The target was a C_GCAxxG_C_C family protein from an Armatimonadota bacterium.

Target sequence, possibly a single domain: MPMSDLNAREIALTRFAEKFNCAEAVLLGLAEANGFKCGCIPRIATGFGGGFAGCGEVCGAVAGAVMALGLKFGRERADDLESKSLVSGKVQSLMDAFQEEFGSVLCVDLTGCVTRTPEGMAEAKARDLHNTFCPKFVAFAAEVTQKMIESE

Starting binder sequence: SIEELKRRMRKPPYREIVALNRAIRRIHDAMRRRGGRDDEQDRRDAAAIAALREEVRAAERLIDLLQ

The two are predicted to dock like this:
């Protein structure tokens, strides 16, 4: 199927299968599905993989979605309080939806791994989390966020 | 049966995986704080971690079955 026929979830999963990290993959999927063009994509997302570069913090899929919400709805001026409020509400809804679906937003809670350590990286690789478990988070974050973009 | 499992597991077991991973992390933290000063407790903790990891793998397999 040509990429032009794929939705944000499908594009994000394709990019994740190409070995982009979860933040990069979600940002790419949402950006490509919605025509967001920026030389910053996916570069601004690289540091968020594995919950902030393997630290086990917020899931990279969520972080990539937050960046995409910023591209669509974010402000450029500090006095644009309406855009600030709109983006904050959507991010809170995303965080709530992800928490409800998976029980946590933290990479370490979801995977049991802190990949910044050699031991955590070895465990993540041995379990093949990239191919077997983490795609669920990528797909969910892209799909929920695409719905938020479309509802406006 | 798969149908029976689905009936008993109304939600996919992501919340159970999170709880298990948190428990494993707490045990690892306790082992780290002891710094190897209690070999018997370290052996008990390693066995507990192994058992909890088996539960995580079982829950992961269930998610794959339930889709």
């Amino acid at each position: 199927m040509p990429m032009s026929d794929l939705n944000a979830r499908e594009i994000a999963l394709t990019r994740f299968a190409e070995k982009f990290n979860c933040a990069e993959a979600v940002l790419l999927g949402l950006a490509e599905a919605n025509g967001f063009k920026c030389g910053c994509i996916p570069r601004i997302a690289t540091g968020f993989g594995g919950g902030f570069a393997g630290c086990g913090e917020v899931c990279g899929a969520v972080a990539g979605a937050v960046m995409a919400l910023g591209l669509k709805f974010g402000r450029e001026r500090a006095d644009d309080l309406e855009s600030k409020s709109l983006v904050s509400g959507k991010v809170q809804s995303l965080m709530d939806a992800f928490q409800e679906e998976f029980g946590s937003v933290l990479c370490v809670d979801l995977t049991g791994c802190v990949t910044r350590t050699p031991e955590g990286m070895a465990e993540a690789k041995a379990r093949d989390l990239h191919n077997t478990f983490c795609p669920k988070f990528v797909a969910f974050a892209a799909e929920v966020t695409q719905k938020m973009i479309e509802s406006e | 049966s798969i149908e029976e499992l689905k009936r008993r597991m109304r939600k996919p077991p992501y919340r159970e995986i999170v709880a298990l991973n948190r428990a494993i992390r707490r045990i690892h933290d306790a082992m780290r704080r002891r710094g190897g000063r209690d070999d018997e407790q370290d052996r008990r903790d390693a066995a507990a971690i192994a058992a909890l990891r088996e539960e995580v793998r079982a829950a992961e397999r269930l998610i794959d079955l339930l889709q």

Every structure and binding effect described here was predicted by computation, and none was measured.

## Candidate 1: R7H

R7H was predicted to be advantageous. Position 7 lies early in the binder's first helix, where neither arginine nor histidine kept a lasting contact with the target. The edit removed a long, positive side chain, but the contacts did not explain the gain. This candidate became the working design.

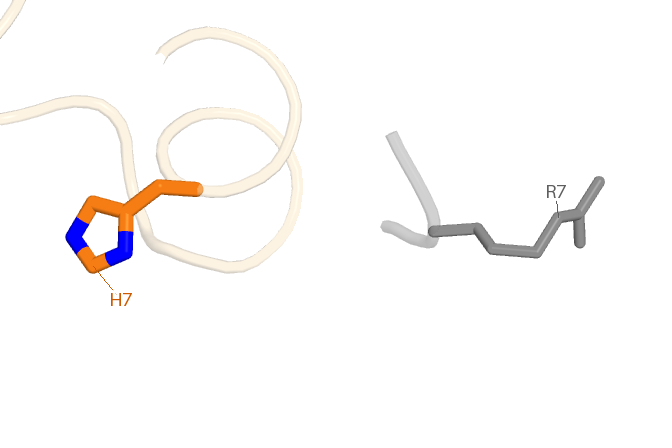
R7H with the old binder overlaid on the new pose, old side chain gray and new orange, and no target residue (blue in other close-ups) near enough to draw. Here and below, any dashes link polar atoms that lie close in one sampled model; the text follows the consensus of the predictions, so the two can differ.

## Candidate 2: R25N

With R25N, predicted binding was weaker. Arg25, on the binder's first helix, had rested against target Val108 and formed a salt bridge with target Asp109. The shorter, neutral asparagine only grazed Val108. Binder Asn21 gained a hydrogen bond to the backbone of target Leu110, and binder Arg53 settled against target Glu123, but these apparently did not make up for the lost reach and charge. The edit was dropped.

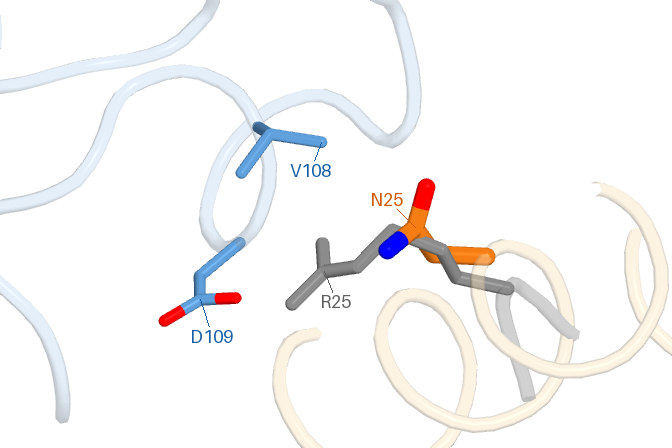
R25N beside target Val108 and Asp109.

## Candidate 3: V18L

V18L was predicted to be severely damaging. Val18, midway along the binder's first helix, had fitted against target Ser104 and Asp109. With leucine, the binder could not be placed reliably on the target, so its new contacts were unknown. Leucine extends one carbon further, and the space was probably too shallow for it. Valine stayed.

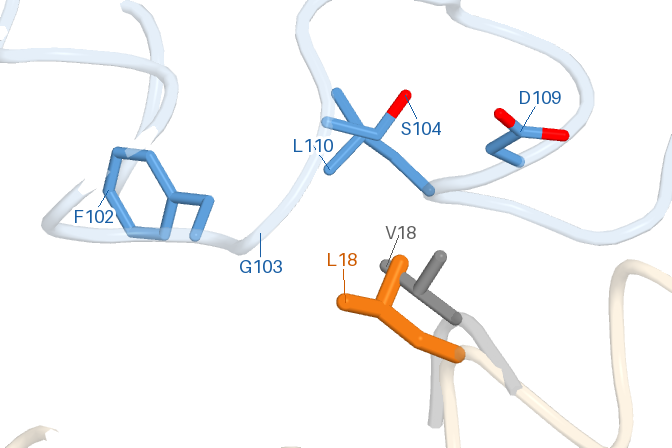
V18L with target Phe102, Gly103, Ser104, Asp109 and Leu110.

## Candidate 4: I17E/R22A

Predicted affinity was far lower for I17E/R22A, and no dependable model of the complex emerged. On the binder's first helix, Ile17 had lain against target Phe133, while Arg22 had leaned on target Asp109 and paired with its charge. Placing a carboxylate by an aromatic ring and removing a salt bridge were both plausible costs, but their shares could not be separated. Neither edit was kept.

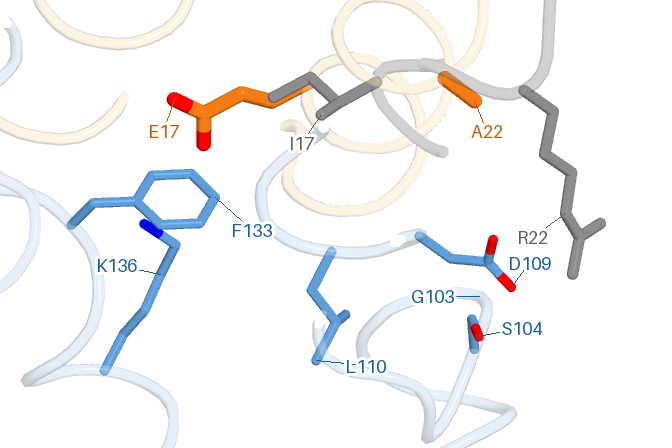
I17E/R22A with target Gly103, Ser104, Asp109, Leu110, Phe133 and Lys136.

## Candidate 5: N21P

N21P scored far below the working design in predicted binding. Binder Asn21 had hydrogen-bonded to the backbone of target Asp109 and sat against target Gly112. Proline cannot donate a hydrogen bond and tends to bend a helix, here the one carrying most of the interface. Either effect could explain why no trustworthy pose was found. The edit was discarded.

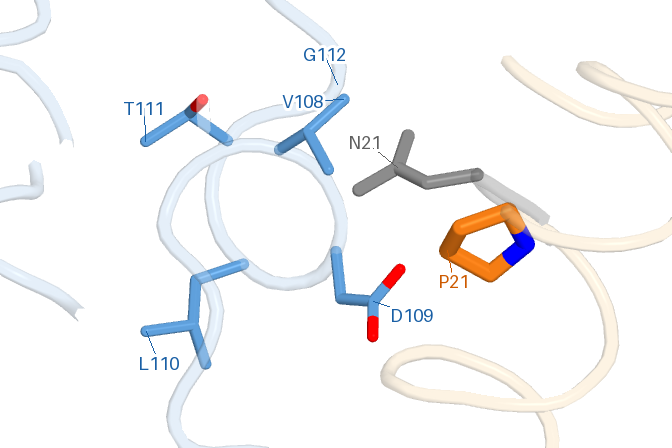
N21P overlaid on the earlier design's pose, with target residues Val108 through Gly112.

## Candidate 6: R15S/I17A

The pair R15S/I17A was predicted to be damaging. Binder Arg15 had formed a salt bridge with target Glu100, hydrogen-bonded to the backbone of target Gln99 and Glu100, and touched Gly103. Serine held none of these. Binder Ala17 gave up isoleucine's contact with target Phe133 and merely brushed Asp109.

Elsewhere, binder Tyr14 left target Phe133, and binder Ile63 and Asp64 lost target Lys136, although binder His7 gained a hydrogen bond to target Glu101. The smaller side chains seemed to loosen the whole patch, but neither edit could be blamed alone. Both were dropped.

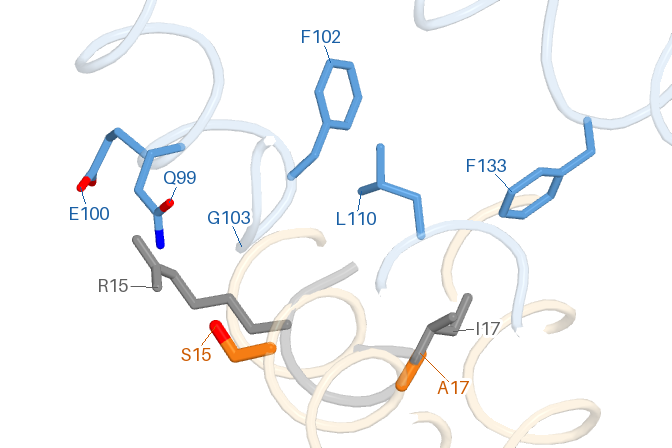
R15S/I17A with target Gln99, Glu100, Phe102, Gly103, Leu110 and Phe133.

## Candidate 7: H28L/E60A

For H28L/E60A, predicted binding was stronger. His28, on the binder's first helix, had not engaged the target, whereas leucine lay against target Glu119. On the second helix, Glu60 had touched target Phe133 and formed a salt bridge with target Arg127. Alanine kept only the Phe133 contact, and a small nonpolar group may have suited that ring better than a carboxylate.

Binder Asn21 added contact with target Asp109 and a hydrogen bond to the Leu110 backbone, and binder Arg53 pressed against target Glu123. Binder Arg25 let go of target Val108 and Asp109, so that salt bridge was evidently dispensable here. The credit could not be split between the edits, and both entered the working design.

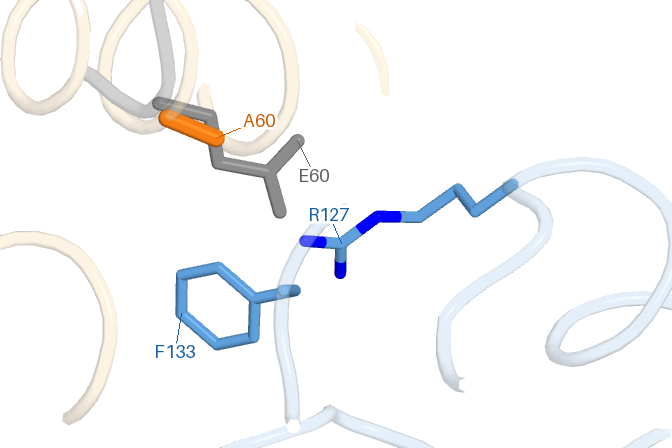
E60A beside target Arg127 and Phe133.

## Candidate 8: R15Q/N21H

R15Q/N21H gave a much lower predicted affinity. Binder Gln15 hydrogen-bonded to the backbone of target Glu100 and Glu101 and still touched Gly103, but lacked arginine's salt bridge to Glu100. Binder His21 kept the hydrogen bond to the target Asp109 backbone, traded the one to Leu110 for one to Gly112, and lay against Thr111 and Gly112.

Binder Arg25 regained target Val108 and Asp109, and binder Val18 reached target Gly103, while binder Arg53 and Arg57 lost their salt bridges to target Glu123. The bulkier histidine may have shifted the binder, though the lost charge at position 15 could also have been responsible. The working design was unchanged.

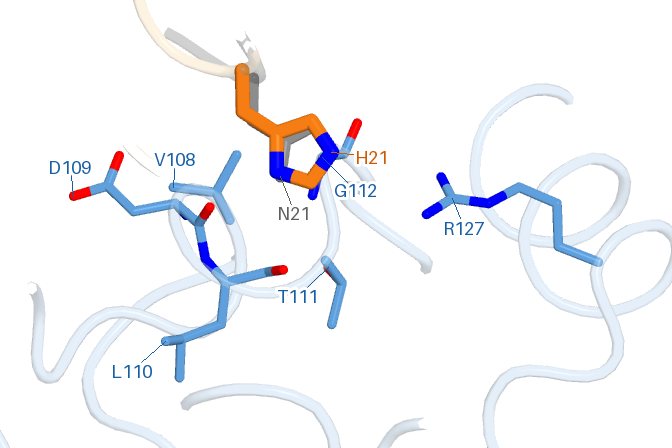
N21H with target residues Val108 through Gly112 and Arg127.

## Candidate 9: Y14L

Y14L was predicted to be tolerated, with about the same standing as the working design. Tyr14, on the binder's first helix, had nestled against target Phe102, Phe133 and Lys136. Leucine reached only Phe102, and binder Ile63 lost target Lys136. New contacts from binder His7 and Lys11 to target Glu101 may have offset the poorer filling of this aromatic patch. The edit was not carried forward.

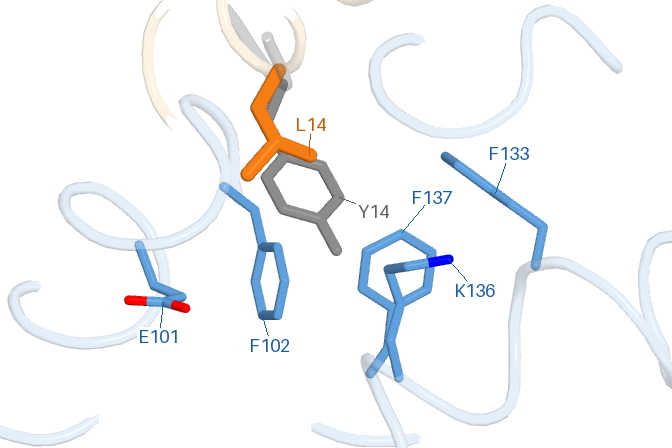
Y14L with target Glu101, Phe102, Phe133, Lys136 and Phe137.

## Candidate 10: K6R

Predicted binding was essentially unchanged by K6R. Near the start of the binder's first helix, neither lysine nor arginine engaged the target, and the edit preserved the positive charge. Lysine was retained.

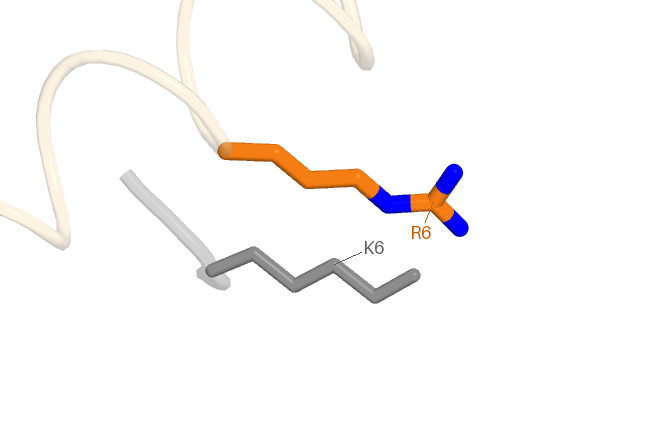
K6R, with no target residue close enough to draw.

## Candidate 11: Y14F

With Y14F, predicted affinity was higher. Binder Phe14 kept tyrosine's contacts with target Phe102, Phe133 and Lys136 and added Phe137. Binder His7 also touched and hydrogen-bonded to target Glu101, and binder Val18 met target Gly103.

Losing the hydroxyl probably let the ring settle more fully among the target's phenylalanines. That reading also fitted leucine, which was nonpolar but covered less of the patch and only matched tyrosine. Y14F joined the working design.

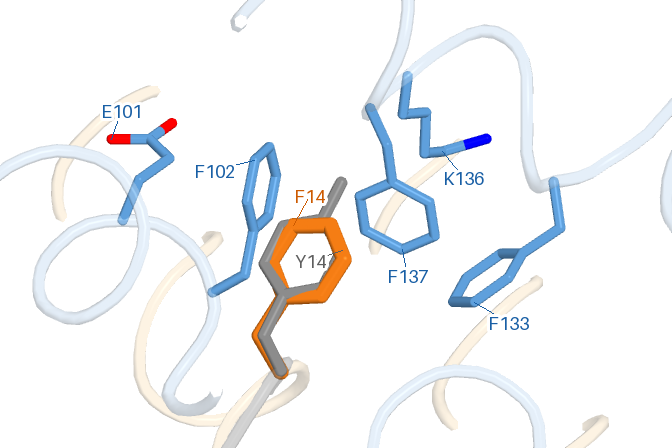
Y14F with target Glu101, Phe102, Phe133, Lys136 and Phe137.

## Candidate 12: R37E/A59K

R37E/A59K scored below the working design in predicted binding. Position 37 is in the binder's connecting loop and position 59 on its second helix, and neither engaged the target before or after. Binder His7 lost target Glu101 and binder Val18 lost target Gly103, but the contacts did not show how either edit led to this. Both were discarded.

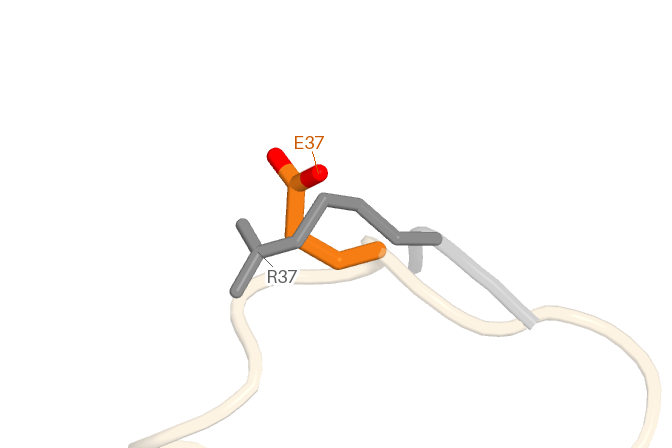
R37E, with no target residue within drawing range.

## Candidate 13: E3A/R43A

E3A/R43A was predicted to be neutral. Glu3 on the binder's first helix and Arg43 on its second had no stable contact with the target, nor did the alanines. Alanine suits helices, and removing opposite charges left the net charge intact, which may explain the indifference. The edits were not adopted.

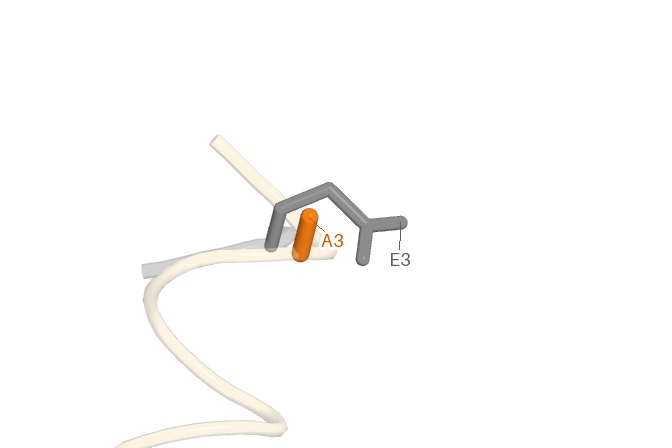
E3A, with no target residue near enough to show.

## Candidate 14: R32E

Predicted binding was much weaker with R32E. Late in the binder's first helix, neither residue held on to the target. The contacts of binder His7 with target Glu101 and of binder Val18 with target Gly103 disappeared, which hardly accounted for so large a drop. Reversing the charge may have been unfavorable near a largely acidic site, or may have unsettled the binder itself. Arginine stayed.

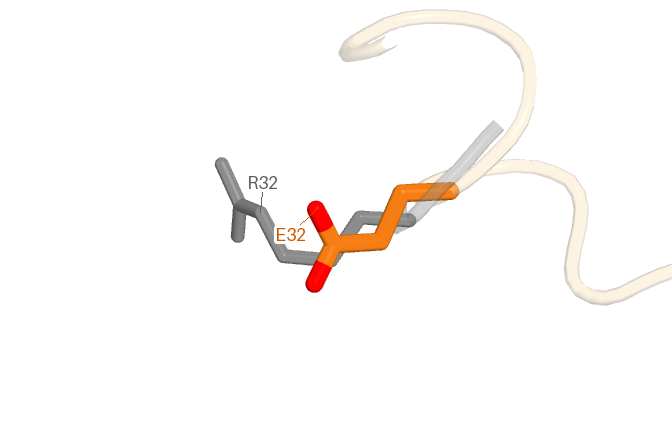
R32E, with no target residue close enough to appear.

## Candidate 15: K11F

K11F was predicted to be strongly damaging. In the working design, Lys11 on the binder's first helix formed a salt bridge with target Glu100. Phenylalanine found no lasting partner, binder His7 no longer rested against target Glu101, and binder Arg25 lost a contact with target Val114. This acidic edge of the site appeared to prefer a flexible, positive side chain to an aromatic ring. The edit was dropped.

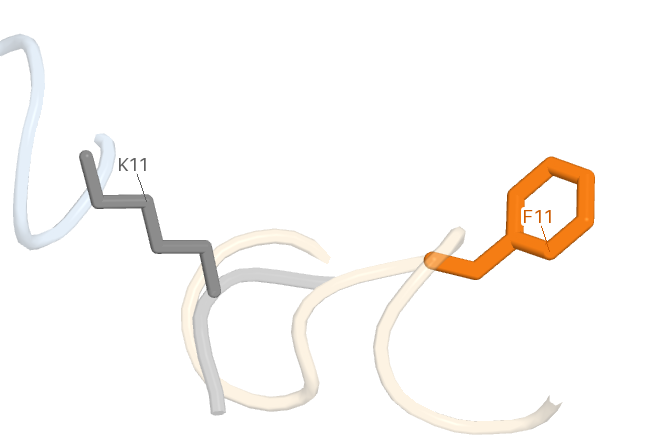
K11F with the old binder overlaid on the new pose and no target residue near enough to draw.

## Candidate 16: E54A/E55Q

E54A/E55Q left predicted affinity about level. These neighbors on the binder's second helix stayed clear of the interface in both versions. Removing their negative charges brought no evident benefit, so net charge alone seemed a poor guide. The working design stayed as it was.

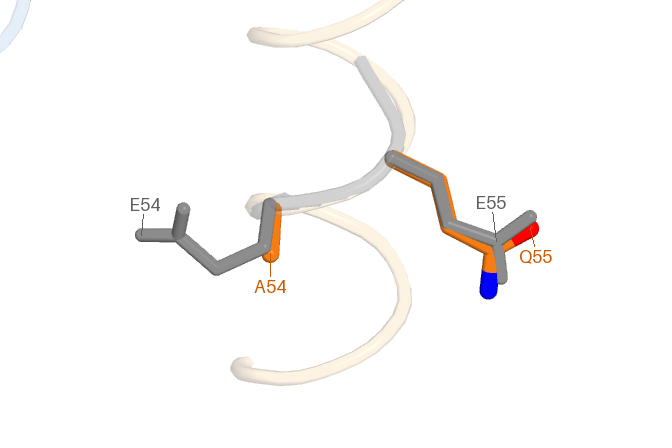
E54A/E55Q, with no target residue in drawing range.

## Candidate 17: R61A

For R61A, predicted affinity was far lower. Neither arginine nor alanine at this position on the binder's second helix made a persistent contact with the target, and the only interface loss was between binder His7 and target Glu101. The contacts left the size of the effect unexplained, although Arg61 may have helped stabilize the binder's own fold. It was retained.

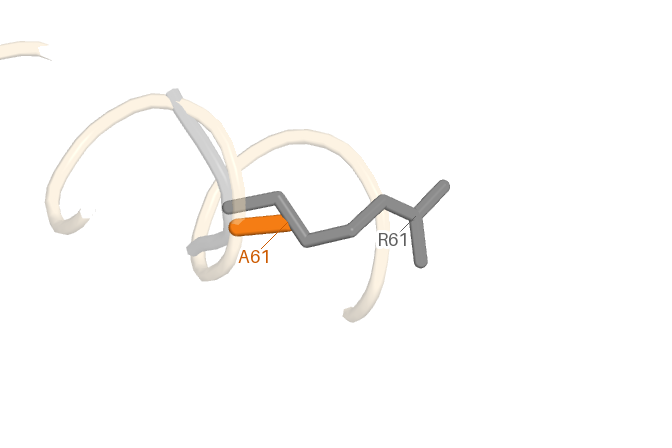
R61A, with no target residue close enough to show.

## Candidate 18: R53T

R53T scored far below the working design in predicted binding. From the binder's second helix, Arg53 had lain along target Glu123 and formed salt bridges with both it and Glu119. Threonine, short and uncharged, reached neither. Binder His7 and Lys11 also lost target Glu101 and Glu100, respectively, while binder Gln67 picked up target Lys136. Arginine probably anchored this side of the interface, and the edit was rejected.

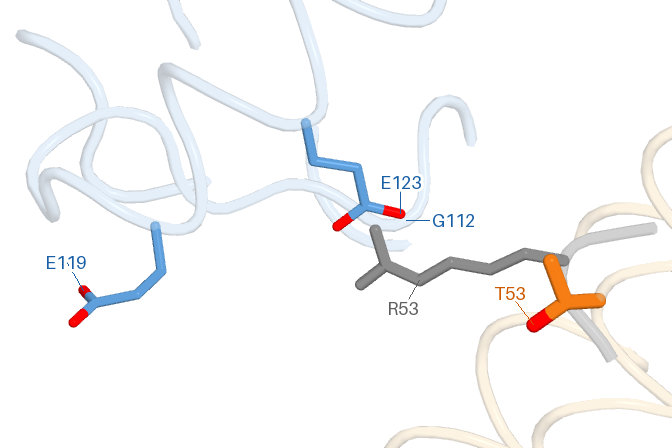
R53T with target Gly112, Glu119 and Glu123.

## The final design

The best design was candidate 11, which carried R7H/Y14F/H28L/E60A. Its predicted binding was far stronger than that of the starting binder, and its interface was modelled with confidence.

Final binder sequence: SIEELKHRMRKPPFREIVALNRAIRRILDAMRRRGGRDDEQDRRDAAAIAALREEVRAAARLIDLLQ

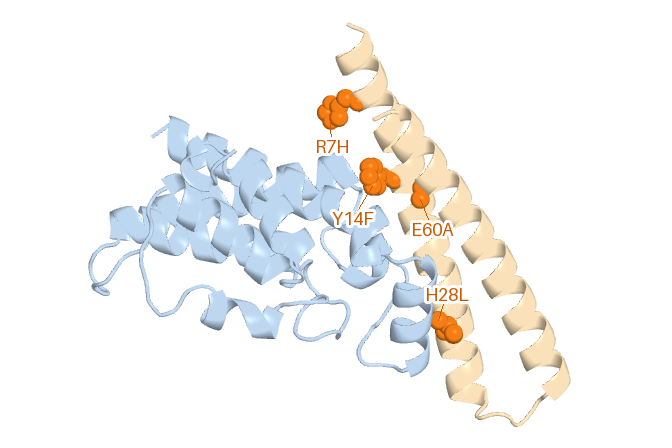
The final complex, with the target pale blue, the binder pale orange and the side chains that differ from the start as orange spheres.

## What the target wants from a binder

The predictions favored a nonpolar patch against the target's phenylalanines. Phenylalanine at binder position 14 did best against target Phe102, Phe133, Lys136 and Phe137, supported by binder Ile17 and Ala60 at target Phe133, and by binder Ile63 and Asp64 at target Lys136. In the middle of the site they favored compact residues: binder Val18 against target Gly103, Ser104 and Asp109, and binder Asn21 hydrogen-bonding to the backbone of target Asp109 and Leu110.

Around these, the predictions favored long, positive side chains facing the target's acids: binder Lys11 and Arg15 at Glu100, binder Arg22 at Asp109, binder Arg53 at Glu119 and Glu123, and binder Arg57 at Glu123. Binder Arg25 did better than asparagine and ended up against target Val114. The evidence for binder positions 15, 17 and 22 came only from paired edits, as did that for Leu28 and Ala60.

The predictions disfavored extra length at binder position 18, proline at 21, an aromatic ring at 11, and short, neutral residues at 25 and 53. They also favored His7 and keeping Arg32 and Arg61, for reasons the contacts did not settle, so a binder position without a target contact was not necessarily free to change.